# Substitutions in a minibinder against a bacterial DUF2612 domain-containing protein

Target sequence: MTVSATLNPTDSNTPMSDQAYIAQLRKIAAKQPEQAKDLAWELFKELQKSDQQYRLPGVFAEGTAPESPHGDCEGINMNLYGAPWLRGMDMLVRLGQLLGGIGWTGKTFNAKTGTGYNRLTPSAKIAALLVMPHYKLRNINDELIGFDFYHSINNSPVAPNIPVRAITYDAPEFKNPLVLPKTRDEIVEIVPDVYLGRVLIRGTFGWKLSGYFGLRYPVGG

Starting binder sequence: LKKFSEEELDDAFDAFFDHEDEVTEEDVADMFDDYFNGGSSDLSDDEKAFKQAGVIFILFRVFFGF

Predicted starting complex, target first:
């Protein structure tokens, strides 16, 4: 028996907070883990909406740092947070996700080495040639991969009492291009096999929140 | 149209990111027009680098999820 349709966190006419909803999803995960994954993913799709993005910091705060991420996660780009210029671009990104992705499809983690990389669609090669022609994306199984990273649990520079798994791109051996060495992702687990992530970029005066994304391991995968 | 190297753009990236909340949708449209359609010859090198850094940063965020 599912409870998803009656428990969606919405406006003031729905009494359940995001905190209470996530607690319920975790109870569902104990017996129906794939249903909990689907419901968490539907929450992420709701949080993609421009009038719902204000909920993202609170939902992130409910997460816990995943201890040993390993394998291929599918991605959802939830928003380009903060800047007024992003509103039209956010709509294009969301349309691209509905049509099978624009350029980024997810991340792959290796728990033993503490490394990982981003997976990209073949169309991302055209964009990469326009903006980073000297960076070589690699092919694995009909996907492009690159933007290698290390990951580990540490304190967030913007919310130090929230344990997160940090993803960093600045190791010199990766030769990541452009703004990536200034980029830090942070992920937390909402339910088993579903992560909420946020992107921080280091500016002159500290880290600035740039956006949010979701990750999930595929069904049966 | 002059394309700046990553090293030449490093200061421009910092300037764009530090002032990102002052950038409007109209400014973005102008940046993309200038980047792809040859921009005004009246712009200084600093202004050209700022616009190029802006376009590249936006394309990073849109296509690569950053």
């Amino acid at each position: 028996m599912t409870v998803s349709a009656t428990l969606n966190p919405t406006d003031s006419n729905t009494p359940m907070s995001d905190q209470a909803y996530i607690a319920q999803l975790r109870k569902i995960a104990a017996k129906q883990p794939e249903q909990a994954k689907d419901l968490a993913w539907e929450l992420f799709k709701e949080l993609q909406k421009s009038d719902q993005q204000y909920r993202l910091p609170g939902v992130f705060a409910e997460g816990t740092a995943p201890e040993s991420p390993h394998g291929d996660c599918e991605g959802i780009n939830m928003n380009l947070y903060g800047a007024p210029w992003l509103r039209g671009m956010d709509m294009l990104v969301r349309l691209g996700q509905l049509l099978g992705g624009i350029g980024w499809t997810g991340k792959t983690f290796n728990a033993k080495t503490g490394t990982g990389y981003n997976r990209l669609t073949p169309s991302a090669k055209i964009a990469a040639l326009l903006v980073m022609p000297h960076y070589k994306l690699r092919n694995i199984n009909d996907e492009l991969i690159g933007f290698d990273f290390y990951h580990s649990i540490n304190n967030s520079p913007v919310a130090p009492n929230i344990p997160v798994r940090a993803i960093t791109y600045d190791a010199p051996e990766f030769k990541n291009p452009l703004v990536l060495p200034k980029t830090r992702d942070e992920i937390v687990e909402i339910v088993p096999d579903v992560y909420l992530g946020r992107v921080l970029i280091r500016g002159t005066f500290g880290w600035k929140l740039s956006g949010y994304f979701g990750l999930r391991y595929p069904v049966g995968g | 149209l002059k394309k700046f190297s990553e090293e030449e753009l490093d200061d421009a990236f910092d300037a764009f990111f530090d002032h990102e909340d002052e950038v409007t949708e109209e400014d973005v449209a102008d940046m993309f027009d200038d980047y792809f359609n040859g921009g005004s010859s009246d712009l200084s090198d600093d202004e050209k680098a700022f616009k190029q850094a802006g376009v590249i940063f936006i394309l990073f965020r849109v296509f690569f999820g950053f």

Every structure, gain, loss and neutral effect described here was computed rather than measured.

## 1. Asp18His and Val62Tyr

Together, these binder substitutions were predicted to weaken binding relative to the starting design, which remained the reference. Asp18, in helix 1, had hydrogen-bonded to target Thr204, while Val62, in helix 3, only grazed target Leu80, Met89 and Ile102. The variant could not be placed reliably, so lost hydrogen bonds and crowding by tyrosine were both possible causes.

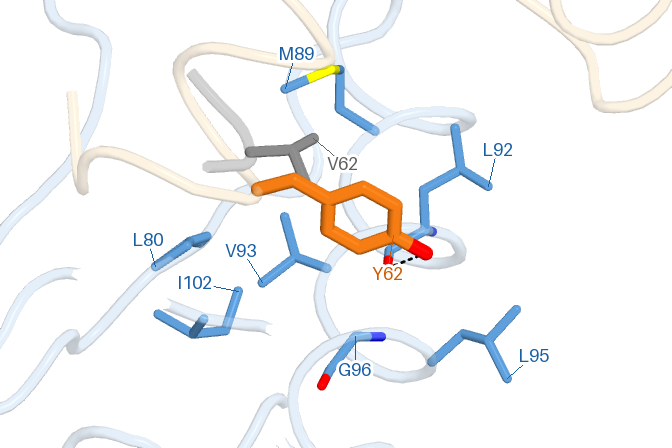
Val62Tyr near target Leu80, Met89 and Ile102, with the old side chain gray, the new one orange and target residues blue. Dashes in these pictures mark polar contacts in a single prediction; some don't hold up in repeat predictions, and the text doesn't count them.

## 2. Leu59Met

Leu59Met, in helix 3, was predicted to stabilize the complex and became the reference. Leucine had rested against target Val131; the longer, flexible methionine also reached Ala127, probably covering this nonpolar patch better. Binder Tyr35 and Phe36 gained contacts around target Leu130 and Val131, although binder Glu6 and Ile56 lost contacts.

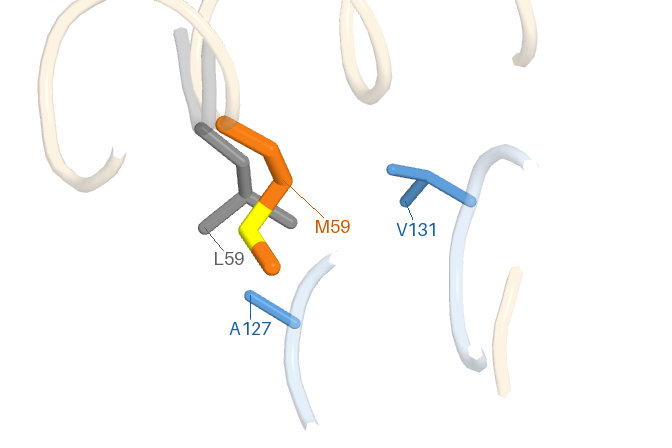
Leu59Met beside target Ala127 and Val131.

## 3. Phe57Trp

The predicted effect of Phe57Trp, in helix 3, was neutral, and the reference was kept. Tryptophan lay against target Val179 and Ile201, just as phenylalanine had. The larger ring found no new partner, and contacts gained and lost elsewhere apparently balanced.

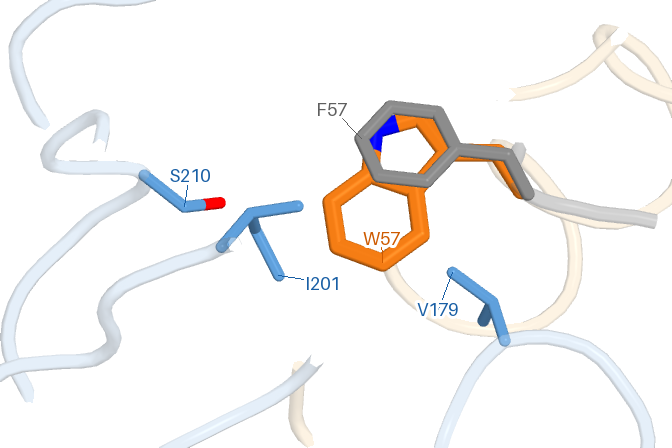
Phe57Trp with target Val179, Ile201 and Ser210.

## 4. Phe17Pro

Phe17Pro brought a large predicted loss and was discarded. From helix 1, the phenylalanine had contacted target Ile201, Gly203 and Lys208. No dependable binding arrangement emerged for the variant. Proline removes the aromatic ring and lacks the amide hydrogen a helix needs, so both packing and fold may have suffered.

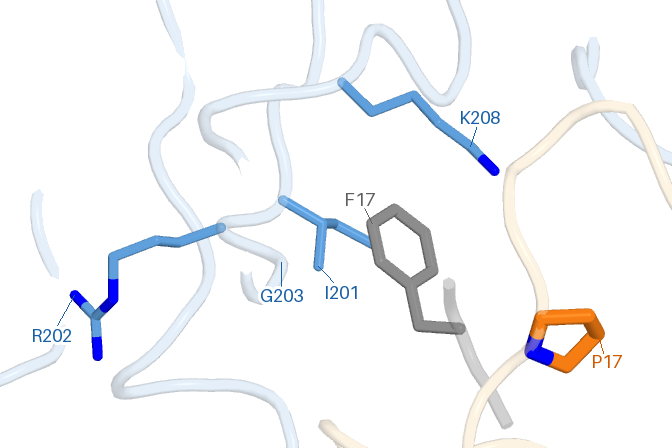
Phe17Pro, overlaid on the earlier design's pose, near target Ile201, Gly203 and Lys208.

## 5. Phe17Leu and Arg61Val

This pair was predicted to destabilize the complex severely and was not kept. Leucine suits a helix but offered less surface than Phe17 had presented to target Ile201. In helix 3, valine could not reproduce the hydrogen bonds from Arg61 to target Ser210. The binder's position was uncertain, and the two effects could not be separated.

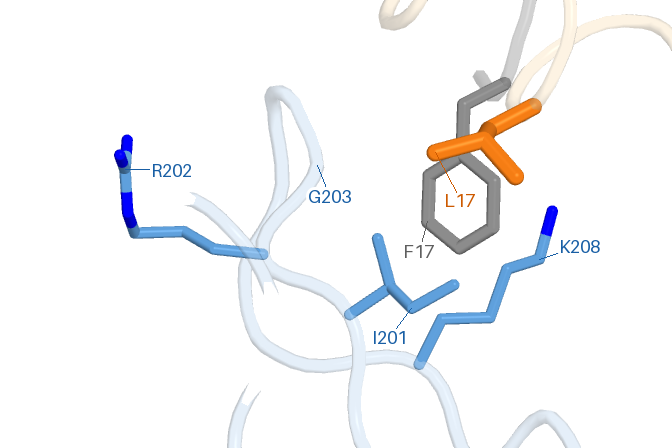
Phe17Leu near target Ile201, Gly203 and Lys208.

## 6. Glu25Met and Phe57Trp

Combining Glu25Met with Phe57Trp gave a predicted gain and a new reference. In helix 2, Glu25 had merely brushed target Trp85, whereas methionine settled against target Met89. Trp57 kept target Val179 and Ile201 and added Thr183. Because Phe57Trp alone had been neutral, the nonpolar side chain at 25 probably made the difference, by itself or in cooperation with the tryptophan.

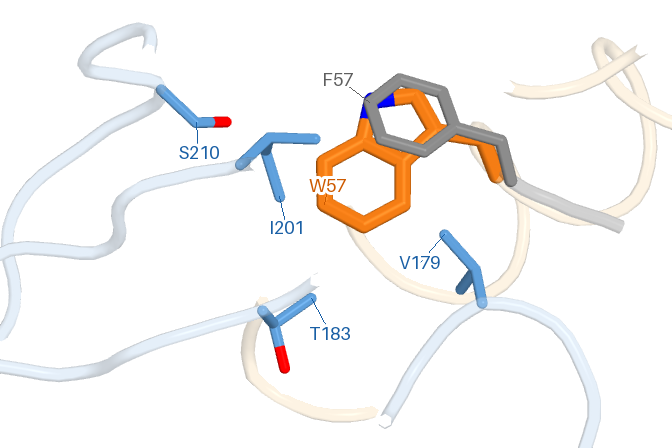
Phe57Trp with target Val179, Thr183 and Ile201.

## 7. Glu20Met, Val23Leu, Arg61Lys and Val62Leu

These substitutions were jointly predicted to strengthen binding, and all entered the reference. In helix 1, Glu20 had contacted target Pro84 and Trp85; Met20 lay against Trp85 and Leu86 and hydrogen-bonded to Trp85 through its backbone. In the following loop, Leu23 preserved valine's contact with Trp85.

Lys61 gave up arginine's contacts with target Asn79 and Ala83, but still hydrogen-bonded to Ser210 and rested on Leu80 and Met89. Leu62, like valine, made only glancing contact. Binder Trp57 shifted from target Val179 and Ile201 to Leu86, and binder Met25 left Met89. Better nonpolar coverage of the target's Trp85 helix was a plausible explanation, but no single substitution could be credited.

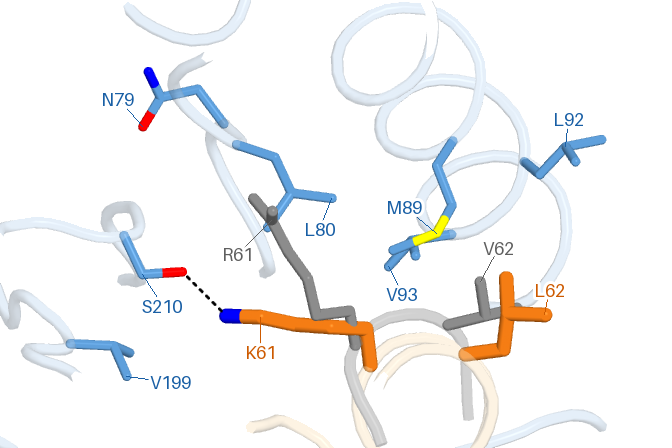
Arg61Lys and Val62Leu near target Asn79, Leu80, Met89 and Ser210.

## 8. Ile58Arg

Ile58Arg was predicted to weaken binding greatly, leaving the reference unchanged. From helix 3, isoleucine had fitted against target Trp85 and Met89; arginine retained only Met89. Binder Tyr35 also lost its hydrogen bond to the backbone of target Leu130. Placing a charge at this hydrophobic site was probably costly.

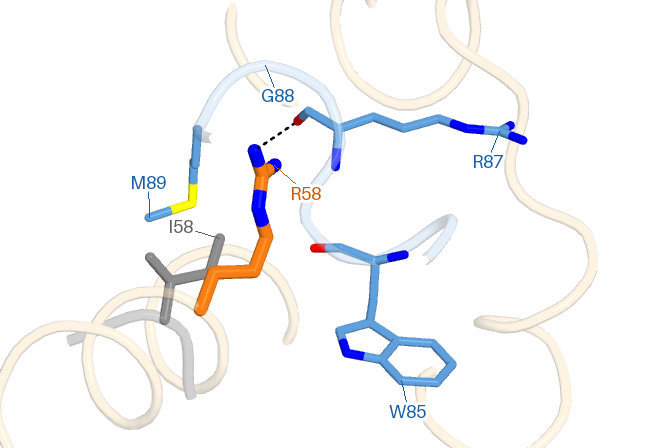
Ile58Arg beside target Trp85, Arg87 and Met89.

## 9. Phe17Asn and Phe63Leu

A predicted loss followed these substitutions, and neither was retained. Asn17 stayed against target Ile201 and formed a hydrogen bond to the Arg202 backbone, but lost phenylalanine's contacts with Val179 and Lys182. In helix 3, Leu63 kept target Ala127 but no longer reached Ile102. The new hydrogen bond apparently did not repay the reduced packing, though either substitution could have been responsible.

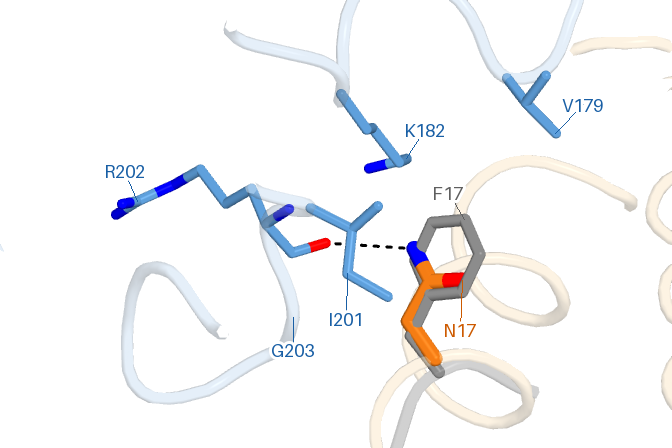
Phe17Asn near target Val179, Lys182, Ile201 and Arg202.

## 10. Met20Thr and Gly65Ile

This variant was predicted to destabilize the complex and was set aside. Thr20 kept the backbone hydrogen bond to target Trp85 and added one to Lys208, but lost methionine's packing against Trp85 and Leu86. In the terminal loop, Ile65 pressed against target Trp104, which glycine had scarcely met, while binder Phe66 lost target Tyr169. Either the shorter side chain at 20 or a less flexible loop might explain the result.

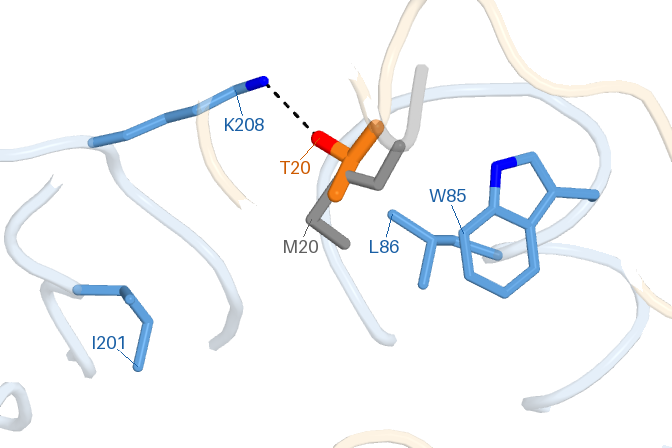
Met20Thr with target Trp85, Leu86 and Lys208.

## 11. Phe13Met and Phe60Ala

Phe13Met with Phe60Ala was predicted to stabilize the complex and became the reference. In helix 1, Met13 kept target Leu178 and Lys182 but lost Val179. In helix 3, Phe60 had contacted target Met132, Phe147, Val179 and Leu180, whereas alanine only skimmed Met132 and Val179. Binder Tyr35 gained packing against target Val131, but overall the contacts did not explain the improvement.

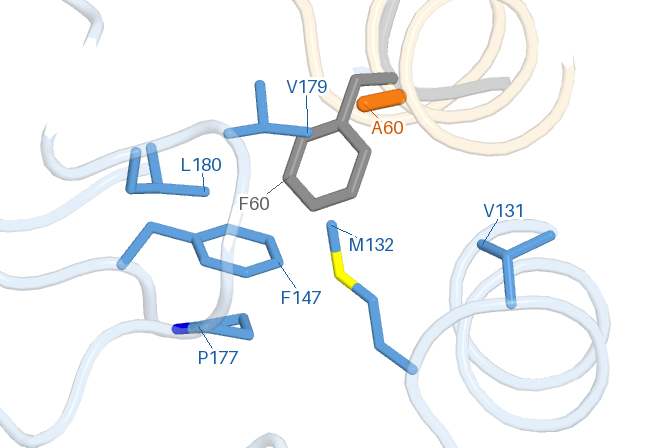
Phe60Ala near target Met132, Phe147, Val179 and Leu180.

## 12. Phe36Val and Phe66Trp

These substitutions produced a predicted loss, and the reference stood. In helix 2, Phe36 had leaned on target Leu130, but valine made no lasting contact, and neighboring binder Tyr35 lost target Val131. At the binder's C-terminus, Trp66 kept target Phe147 and Leu180 while trading Asn118 and Tyr169 for Met132, Pro177 and Val179. Either the loosening of helix 2 or the repositioned ring could have been the cause.

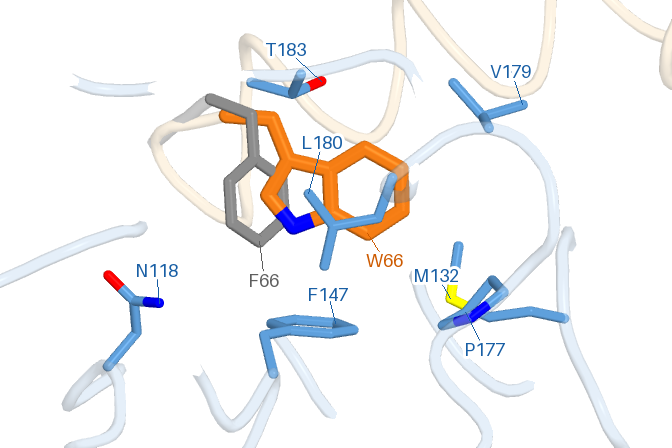
Phe66Trp among target Asn118, Met132, Phe147, Val179 and Leu180.

## 13. Phe17Trp

On its own, Phe17Trp was predicted to weaken binding and was not adopted. Tryptophan kept target Ile201, hydrogen-bonded to its backbone and extended along Lys208, Leu209 and Ser210. However, phenylalanine's packing on Lys182 and backbone hydrogen bond to Lys208 disappeared, and binder Asp18 no longer rested against target Thr204. The larger ring probably disturbed the seating of helix 1.

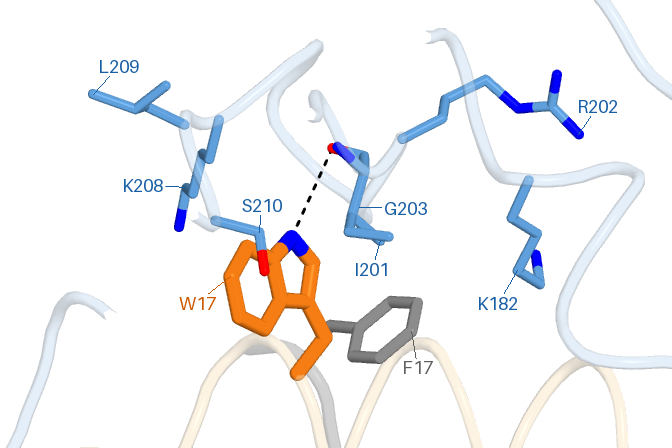
Phe17Trp with target Lys182, Ile201, Lys208 and Ser210.

## 14. Met20Asp

A large predicted loss ruled out Met20Asp. Methionine had covered target Trp85 and Leu86, but aspartate held no stable contact. Binder Met25 and Val28 also left Trp85, and binder Asp21 lost its hydrogen bond to target Ala83. New salt bridges, from binder Asp18 to target Lys208 and binder Glu22 to target Arg87, did not compensate. Since glutamate had earlier reached Trp85 from this position, aspartate's shortness probably mattered along with its charge.

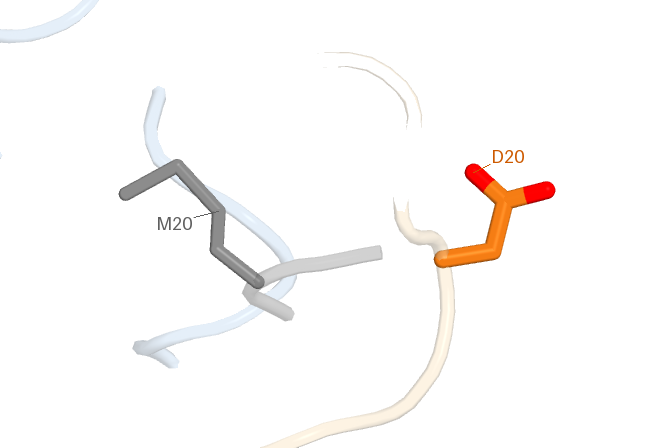
Met20Asp, with the old binder overlaid on the new pose and no target residue close enough to be drawn.

## 15. Phe17Leu and Leu62Phe

This pair was predicted to destabilize the complex and was not carried forward. Leu17 preserved the contact with target Lys182 and the backbone hydrogen bond to Lys208, but lost Ile201. Phe62 met target Leu92 and Val93 in place of leucine's partner, Met89. Lost packing at 17 would fit the earlier variants, although the added bulk at 62 may also have contributed.

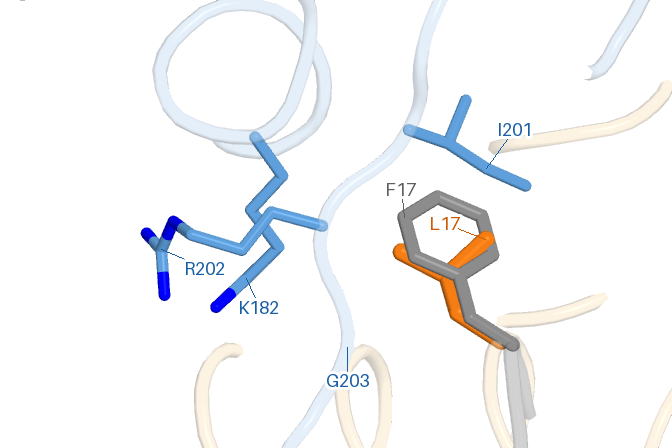
Phe17Leu near target Lys182, Ile201 and Gly203.

## The resulting design

The best design was variant 11, which carried Phe13Met, Glu20Met, Val23Leu, Glu25Met, Phe57Trp, Leu59Met, Phe60Ala, Arg61Lys and Val62Leu. Its interface was modelled with confidence, and it was predicted to bind far more strongly than the starting design.

Final binder sequence: LKKFSEEELDDAMDAFFDHMDELTMEDVADMFDDYFNGGSSDLSDDEKAFKQAGVIWIMAKLFFGF

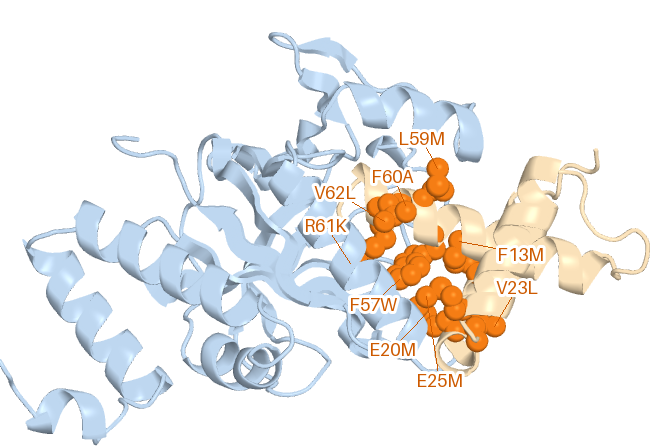
The final complex, with the target pale blue, the binder pale orange and side chains that differ from the start as orange spheres.

## What this target wants

The predictions favored nonpolar coverage of target Trp85, Leu86 and Met89, especially by binder Met20 and Ile58, supported by Phe16, Leu23, Met25, Val28, Trp57 and Leu62. They also favored methionine at binder position 59, against target Ala127 and Val131, and phenylalanine at 17, against target Lys182 and Ile201.

Binder Phe63, Phe64 and Phe66 covered a further hydrophobic surface that included target Ile102, Met132 and Phe147, while binder Tyr35 and Phe36 held target Leu130. Their individual contributions were not isolated, and the ring at 60 proved dispensable in the model alongside Met13. Polar contacts came from binder Asp10 and Asp14, paired with target Lys182, and binder Asp18, hydrogen-bonded to target Thr204.

The predictions argued against arginine at binder position 58, short polar or acidic side chains at 20, and every replacement tried for Phe17. Aromatic residues at 62 also fared poorly, though only in combination with other substitutions. New hydrogen bonds or salt bridges repeatedly failed to offset lost nonpolar packing.